Substitutions in a minibinder against the TRAF5 MATH domain

The target is the MATH domain of human TNF receptor-associated factor 5 (TRAF5).

Target sequence: NGKLIWKVTDYKMKKREAVDGHTVSIFSQSFYTSRCGYRLCARAYLNGDGSGRGSHLSLYFVVMRGEFDSLLQWPFRQRVTLMLLDQSGKKNIMETFKPDPNSSSFKRPDGEMNIASGCPRFVAHSVLENAKNAYIKDDTLFLKVAV

Starting minibinder: QLFYPEEEQEEVLKEQREKFEKAMNDPSFSRKQKRAIRKAYRKFLKEFRREHKKGGFSIDAKYLKIFQALLRQR

Backbone model:
């Protein structure tokens, strides 16, 4: 239906695995932007990537090869919103992006996945892990991709 | 601003190199156009190296965009 809510359980363990270098990033399940739309997934670095390494959660999305690609317009041009959901319902963290039509991240896929794109400094650990905030509850956080 | 993951930036660089080499061998570009493309490509390489050291390369980087725009010309 054009959105993915990605439940990330076992945050402490997965963060430790990212810090240790054993599992530096994780992928969500794929989803379709509509009944016959584009296939996407999300990729997260719990200990950060690039400029966010060690200080932020980095969040990217990926255009994947999908069943309906021959019927769709290319490059992918739909606006994408990346979100961290506030489990108290107060204030989600979100960033909205317009894809660059010239980037190979948004071409019709010729393999399973295109090059990812997103935010290396999506949310600081100091905000994400703050005990006064409700982004993590019961060792679980929720990320969202909306198109 | 969208960024490429650090581990995928070498693939981005490879893609731009292949486009540059193809353009230099394309007779539909004039000599003047090829000179402009080469200049933009060299600036893109410098930009890429600088931004890579900072831990991220944006898909909206200035000389990447200029280089791509010149490739769309004949």
């Amino acid at each position: 239906n054009g959105k993915l809510i990605w439940k990330v359980t076992d945050y402490k363990m997965k963060k430790r695995e990212a810090v240790d270098g054993h599992t530096v990033s994780i992928f969500s399940q794929s989803f379709y932007t509509s009944r016959c739309g584009y296939r996407l997934c999300a990729r997260a670095y719990l200990n950060g990537d690039g400029s966010g390494r060690g200080s932020h959660l980095s969040l990217y999305f990926v255009v994947m090869r999908g069943e309906f690609d021959s019927l769709l317009q290319w490059p992918f041009r739909q606006r994408v919103t990346l979100m961290l959901l506030d489990q108290s319902g107060k204030k989600n963290i979100m960033e909205t992006f317009k894809p660059d039509p010239n980037s190979s991240s948004f071409k019709r896929p010729d393999g399973e996945m295109n090059i990812a794109s997103g935010c290396p400094r999506f949310v600081a650990h100091s905000v994400l892990e703050n005990a006064k905030n409700a982004y993590i509850k019961d060792d679980t956080l929720f990320l969202k991709v909306a198109v | 601003q969208l960024f490429y993951p650090e581990e995928e930036q070498e693939e981005v660089l490879k893609e731009q190199r292949e486009k540059f080499e193809k353009a230099m061998n394309d007779p539909s570009f004039s000599r003047k156009q090829k000179r402009a493309i080469r200049k933009a490509y060299r600036k893109f390489l410098k930009e890429f190296r600088r931004e890579h050291k900072k831990g991220g390369f944006s898909i909206d980087a200035k000389y990447l965009k200029i280089f791509q725009a010149l490739l769309r010309q004949r």

Every structure and binding outcome here is computed, and none comes from a measurement.

The variant p.Glu7Thr + p.Gly55His is disfavored by the calculation, so the starting design remains the incumbent. In binder helix 1, Thr7 keeps the hydrogen bond to target Tyr45 but lacks the charge for the salt bridge to target Arg43. In a binder loop, His55 loses glycine's backbone hydrogen bond to target Ser51. Either loss could be responsible.

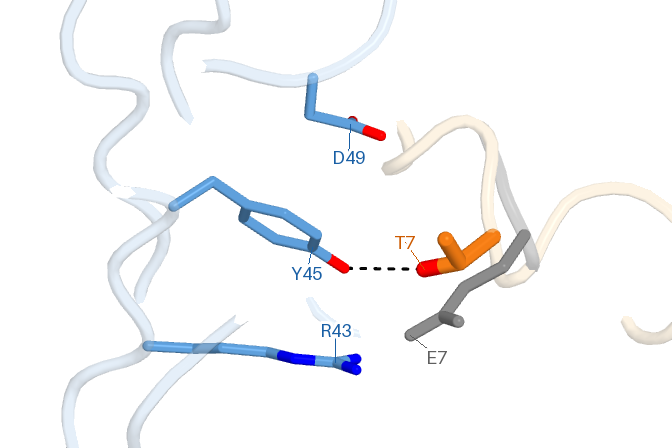
The p.Glu7Thr site, with the old side chain gray, the new one orange, and target Arg43, Tyr45 and Asp49 blue. Dashes in these pictures mark polar contacts in a single prediction; the text counts only contacts that most of the models share.

The calculation disfavors p.Leu2Val + p.Gly55Gln. Leu2, in the binder's N-terminal loop, rests against target Phe61, Phe97, Phe106, Ser117 and Gly118, and the shorter valine no longer reaches Phe61 or Phe106. Gln55 also gives up the backbone bond to target Ser51, so the cost cannot be assigned to valine alone.

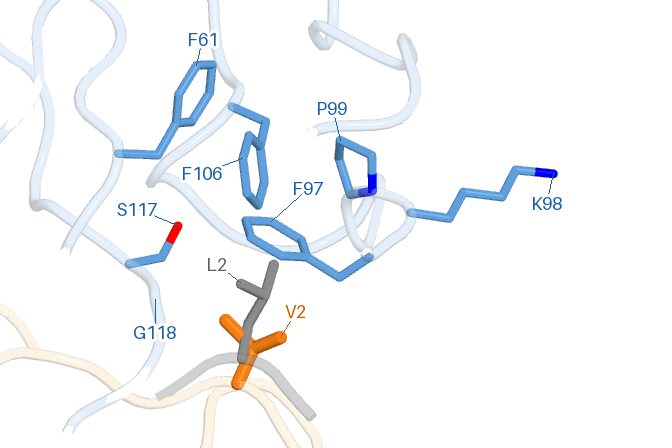
Binder p.Leu2Val among target Phe61, Phe97 and Phe106.

The combination p.Leu2Thr + p.Glu15Thr + p.Gly55Glu + p.Gln68His is strongly disfavored. The binder cannot be placed reliably, leaving its new contacts unknown. The substitutions make position 2 polar and alter the residues that met target Ser104, Ser51 and Asn102.

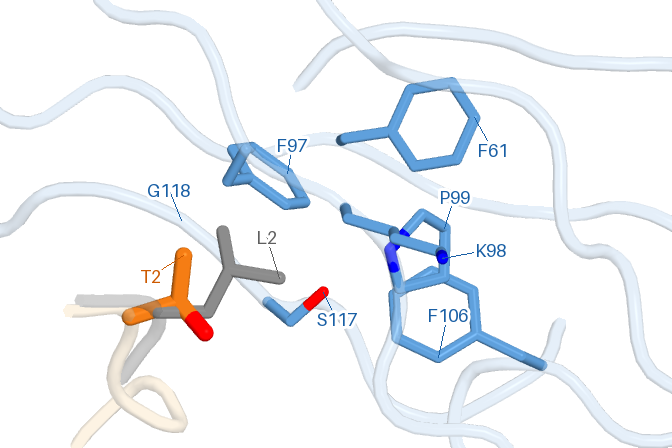
Binder p.Leu2Thr with target Phe61, Phe97 and Phe106.

With p.Pro5Tyr + p.Arg72Thr, the design is heavily disfavored, and no dependable pose emerges. In the incumbent, Pro5 lies against target Tyr60 and Ala116, while Arg72 in helix 3 hydrogen-bonds to target Asn102. Proline restricts the backbone, so replacing it may loosen the binder's N-terminal loop.

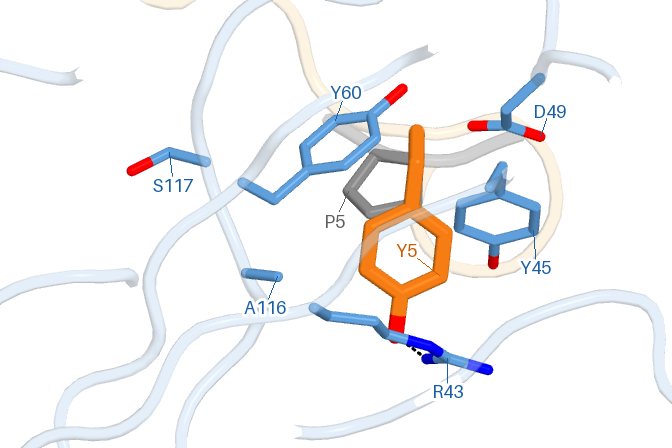
Binder p.Pro5Tyr near target Tyr45, Tyr60 and Ala116.

The calculation favors p.Glu6Lys + p.Ile59Gln, which becomes the incumbent. Binder Lys6 keeps the backbone hydrogen bond to target Asp49 and removes a negative charge from beside that aspartate, at the price of a salt bridge to target Arg53. Binder loop residue 59 trades packing against target Asp100 and Phe106 for a hydrogen bond to target Ser117. Reduced repulsion, the new bond or both may supply the gain.

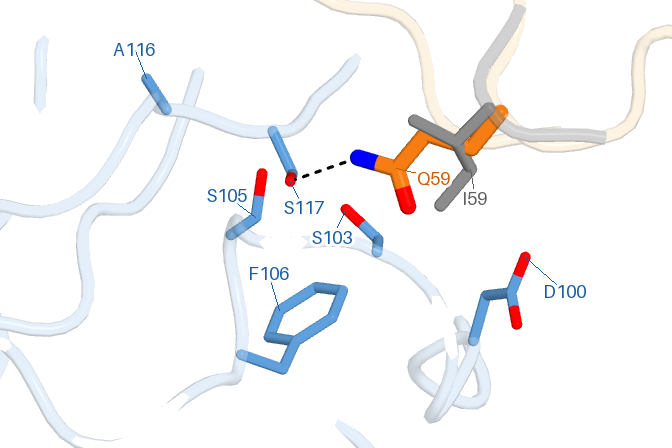
Binder p.Ile59Gln with target Asp100, Phe106 and Ser117.

Against this incumbent, p.Glu15Phe + p.Gln59Tyr + p.Arg72Asn is strongly disfavored. The replaced residues hydrogen-bonded to target Ser104, Ser117 and Asn102, respectively. Large rings may suit these polar loops poorly, but the predicted placement is too uncertain to show it.

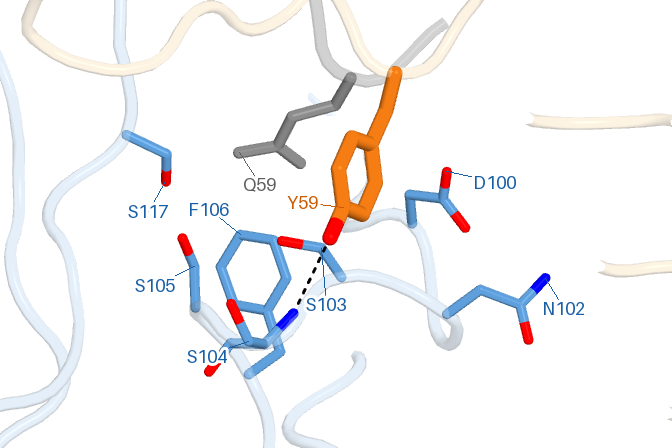
Binder p.Gln59Tyr near target Asp100, Ser103 and Ser117.

The variant p.Glu7Asp + p.Gly56Glu + p.Gln68Arg + p.Ala69Glu is slightly favored, and all four substitutions carry forward. Binder Asp7, though shorter, still engages target Arg43 and Tyr45. Binder Glu56 adds a hydrogen bond to target Ser51 and a salt bridge to target Arg121 where glycine had no lasting contact, a plausible source of the gain. In binder helix 3, Arg68 still leans on target Asn102, but positions 68 and 72 lose their hydrogen bonds to it, and Glu69 has no stable partner.

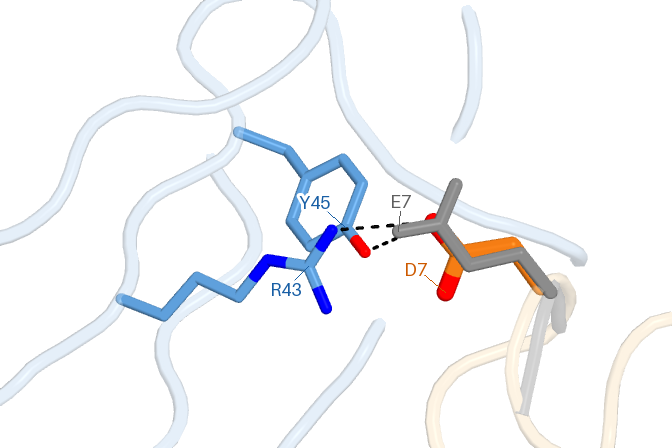
Binder p.Glu7Asp beside target Arg43 and Tyr45.

The calculation is indifferent to p.Leu2Ala + p.Phe3Tyr + p.Glu11Ala, and the incumbent stays. Binder Ala2 retains only target Phe97, and Ala11 hardly reaches target Ile115. Binder Tyr3 preserves the backbone hydrogen bond to target Gly118 and the contact with target Pro120. Leucine's full bulk seems dispensable here, which shifts suspicion in the earlier valine variant toward p.Gly55Gln.

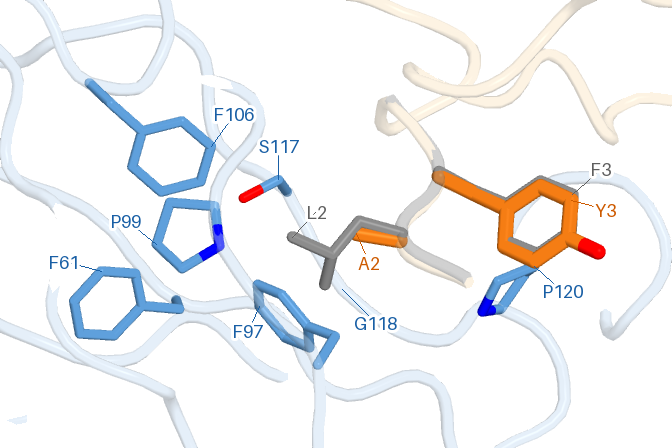
Binder p.Leu2Ala + p.Phe3Tyr with target Phe97, Gly118 and Pro120.

The set p.Pro5Tyr + p.Lys6Ile + p.Glu11Phe + p.Gly55His is disfavored by a wide margin. Its pose is unreliable. Binder Pro5 and Gly55, whose replacements have accompanied earlier setbacks, are both gone, but the changes beside target Asp49 and Ile115 could also contribute.

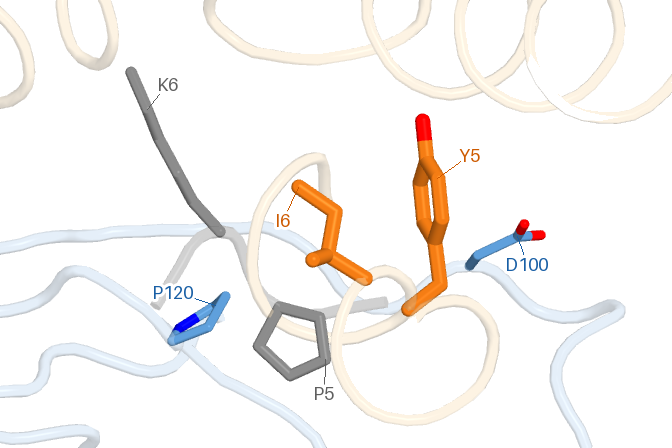
Binder p.Pro5Tyr + p.Lys6Ile, with the old binder overlaid on the new pose and target Asp100 and Pro120 drawn.

The calculation strongly disfavors p.Phe3Tyr + p.Gly55Ser and finds no convincing placement. Since Tyr3 was tolerated earlier, Ser55 is the likelier cause. Glycine can adopt backbone angles that are costly even for serine, and the binder loop may need that freedom to bond with target Ser51.

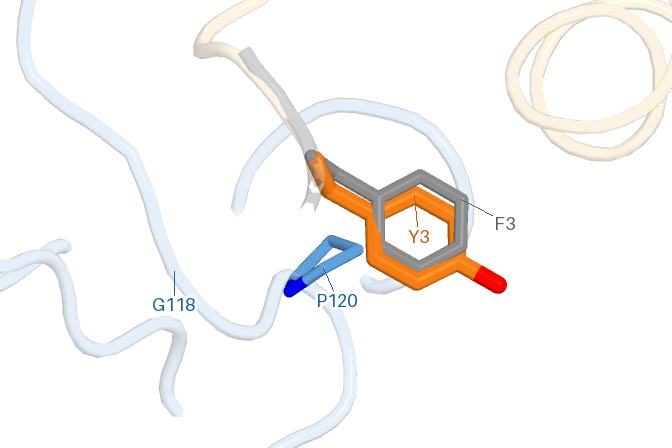
Binder p.Phe3Tyr beside target Gly118 and Pro120.

The pair p.Leu2Asp + p.Tyr4Met is heavily disfavored, with no trustworthy pose to inspect. In the incumbent's arrangement, Asp2 would put a charge among the target's phenylalanines. Met4 lacks the hydroxyl and ring of binder Tyr4, which hydrogen-bonds to target Ser103 and lies against target Ile115. Both are plausible liabilities.

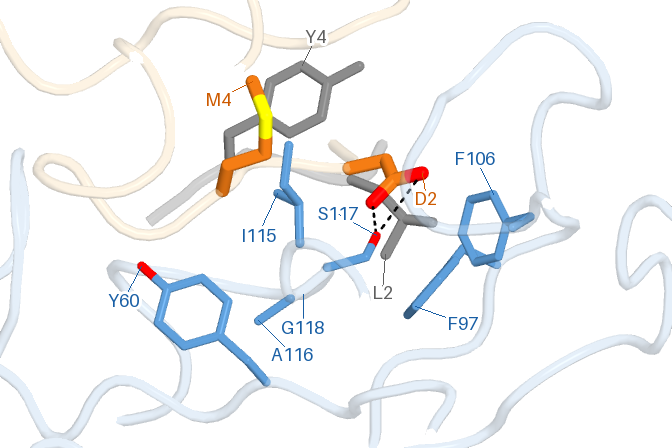
Binder p.Leu2Asp + p.Tyr4Met with target Phe97, Phe106 and Ile115.

For p.Phe3Tyr + p.Glu11Ala + p.Lys43Ala, the outcome is neutral and nothing carries forward. Binder Tyr3 keeps phenylalanine's contacts, Ala11 largely withdraws from target Ile115, and position 43 in helix 2 stays off the interface. Binder Gln59 shifts its hydrogen bonds from target Ser103 and Ser117 to the backbone of target Lys98 and Asp100, while binder Asp7 loses its bond to target Tyr45.

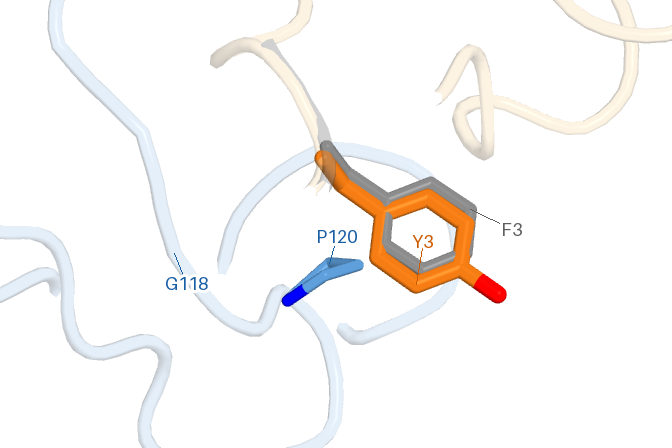
Target Gly118 and Pro120 around binder p.Phe3Tyr.

The variant p.Gln1Met + p.Phe3Tyr + p.Glu8Gln is disfavored by the calculation. Binder position 1 only grazes the target either way, and Tyr3 behaves as before. Binder Gln8 still meets target Ile115 and the Ala116 backbone, but its neutral amide cannot form the salt bridge to target Arg43. That charge is the leading explanation, although contacts also slip at binder Leu2, Asp7 and Gly55.

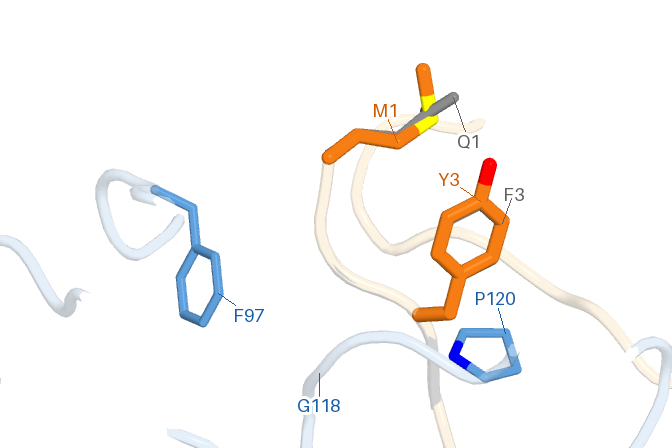
Binder p.Gln1Met + p.Phe3Tyr near target Phe97, Gly118 and Pro120.

The calculation sharply disfavors p.Leu2His + p.Pro5Val + p.Arg68Thr. Binder His2 loses target Phe61 but hydrogen-bonds to target Ser117 and Gly118. Val5 adds a backbone bond to target Ala116, and Thr68 still touches target Asn102. Meanwhile, binder Asp7 loses target Arg43 and Tyr45 and sits near the like-charged target Asp49. This disruption may outweigh the added hydrogen bonds.

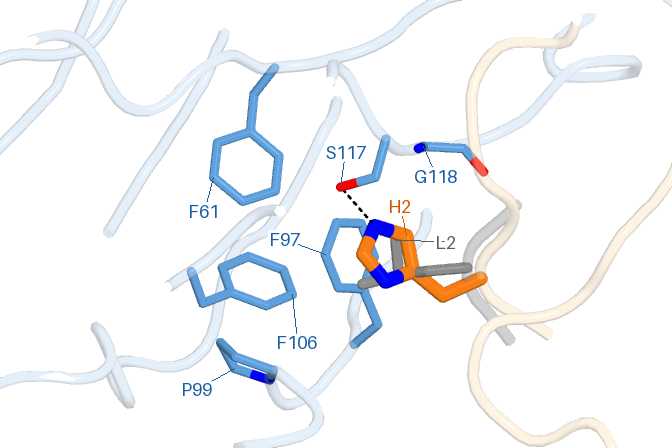
Binder p.Leu2His with target Phe61, Phe97, Ser117 and Gly118.

With p.Pro5His + p.Glu8Tyr + p.Glu11Ile, the design is strongly disfavored. Binder His5 gains hydrogen bonds to target Tyr45 and Ala116, and Ile11 stays against target Ile115. Binder Tyr8, however, loses both the salt bridge to target Arg43 and the bond to target Ala116. Binder Asp7 again lies near target Asp49, suggesting that Pro5 helps position the acidic start of helix 1.

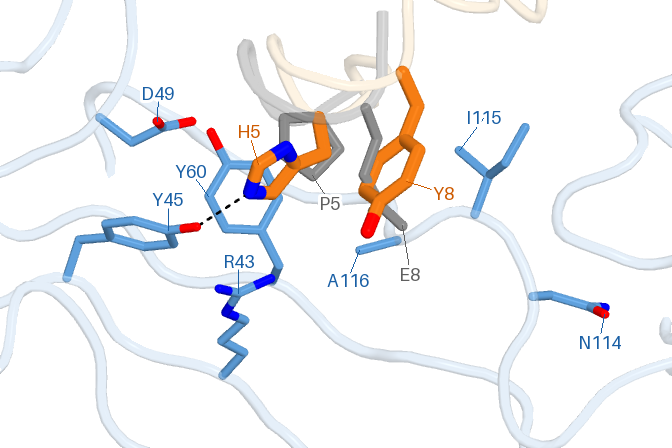
Binder p.Pro5His + p.Glu8Tyr among target Arg43, Tyr45, Ile115 and Ala116.

The combination p.Tyr4Met + p.Pro5Met + p.Glu15Asn + p.Lys54Asn is disfavored by a large margin. Flexible methionines replace the rings that sat against target Ile115 and Tyr60, and the binder's partner for target Ser104 is shortened. Binder Lys54 had only marginal contact. Without a reliable pose, the cause remains open.

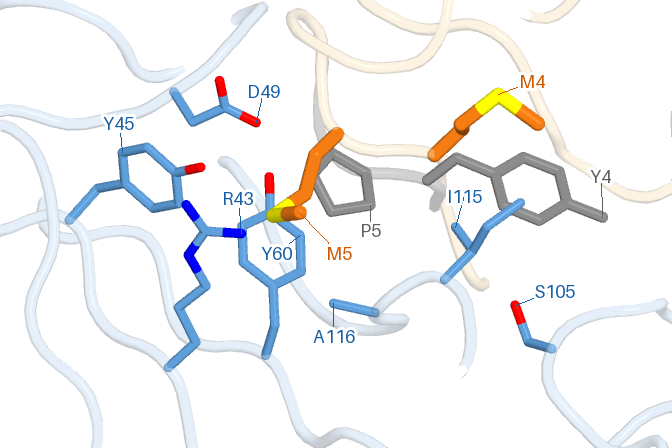
Binder p.Tyr4Met + p.Pro5Met near target Tyr60, Ile115 and Ala116.

The calculation neither favors nor disfavors p.Glu11Ala + p.Phe48Tyr + p.Phe57Leu + p.Gln59Ile, so the incumbent stands. Binder Ile59 exchanges glutamine's hydrogen bonds for packing against target Asp100, Phe106 and Ser117. Ala11 just brushes target Ile115, and binder positions 48 and 57 make no persistent contact. Since restoring isoleucine has no evident cost here, Lys6 may have supplied more of the earlier gain than Gln59.

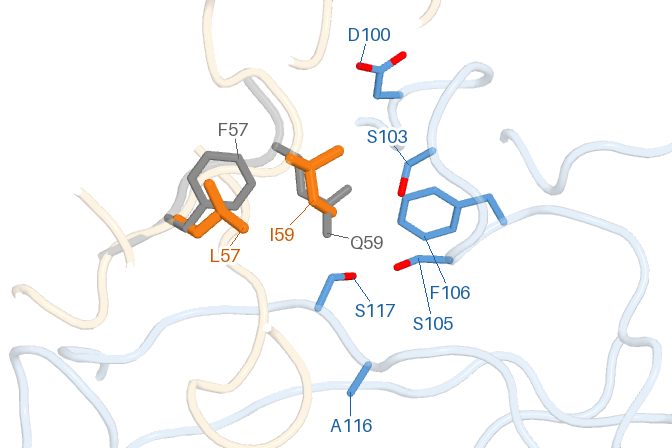
Binder p.Phe57Leu + p.Gln59Ile with target Asp100, Phe106 and Ser117.

The variant p.Phe3Tyr + p.Lys43Ala + p.Arg49Lys is slightly favored and becomes the incumbent. Binder Tyr3 holds the same contacts with target Gly118 and Pro120, and neither helix 2 substitution engages the target steadily. Binder Gln59 moves to the backbone of target Lys98 and Asp100, but it also did so in a neutral variant. The contacts do not explain this small gain.

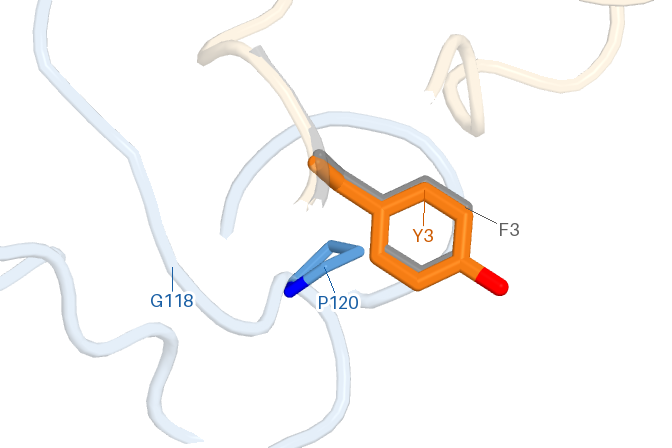
The binder's p.Phe3Tyr site with target Gly118 and Pro120.

Adding p.Glu11Ala + p.Ile66Arg + p.Arg72Ala leaves the outcome essentially unchanged, and the incumbent is retained. Binder Ala11 again gives up most contact with target Ile115. In binder helix 3, position 66 has no steady partner and position 72 only skims target Asn102 before and after, so there seems little to lose.

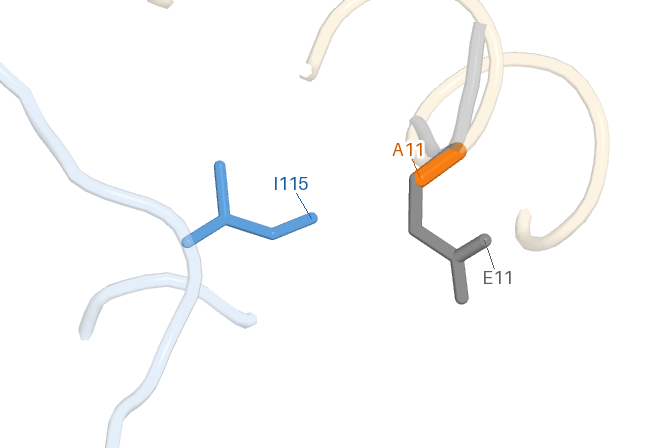
Binder p.Glu11Ala beside target Ile115.

The best design overall carries p.Phe3Tyr + p.Glu6Lys + p.Glu7Asp + p.Lys43Ala + p.Arg49Lys + p.Gly56Glu + p.Ile59Gln + p.Gln68Arg + p.Ala69Glu. The calculation strongly favors it over the start and predicts its interface with confidence.

Final sequence: QLYYPKDEQEEVLKEQREKFEKAMNDPSFSRKQKRAIRKAYRAFLKEFKREHKKGEFSQDAKYLKIFRELLRQR

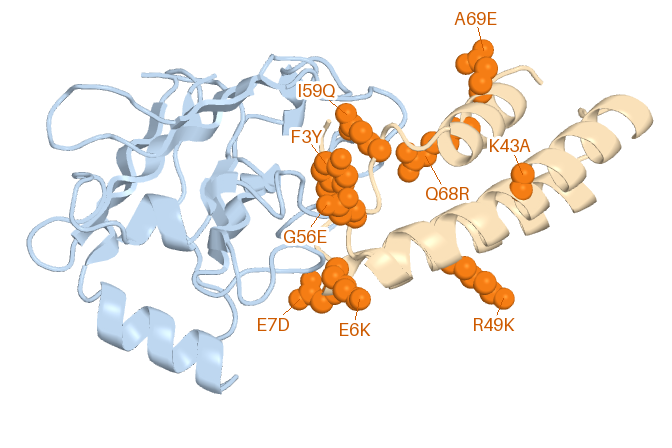
The whole final complex, with the target pale blue, the binder pale orange and side chains that differ from the start as orange spheres.

The predictions favor an interface carried by binder residues 2 to 8 and supported by the loop around Gly55. Because every variant combines substitutions, the preference at each position is an inference. Binder position 2 suits a nonpolar side chain facing the target's phenylalanines: leucine reaches furthest and alanine is tolerated, whereas threonine, aspartate and histidine appear only in strongly disfavored variants. Position 3 accepts phenylalanine or tyrosine against target Pro120, with its backbone bonded to target Gly118. Binder Tyr4 and Pro5 are best kept, since every variant replacing either is strongly disfavored, even when new hydrogen bonds form.

For charge, the predictions favor aspartate or glutamate at binder position 7 and glutamate at 8, both facing target Arg43, along with lysine rather than glutamate at 6 beside target Asp49. In the binder's supporting loop they favor glycine at 55 for the backbone bond to target Ser51 and, more tentatively, glutamate at 56 toward target Arg121. Position 59 takes glutamine or isoleucine, and position 11 tolerates alanine. The changes to avoid are a polar residue at binder position 2, replacement of Tyr4, Pro5 or Gly55, and loss of the negative charge at 7 or 8.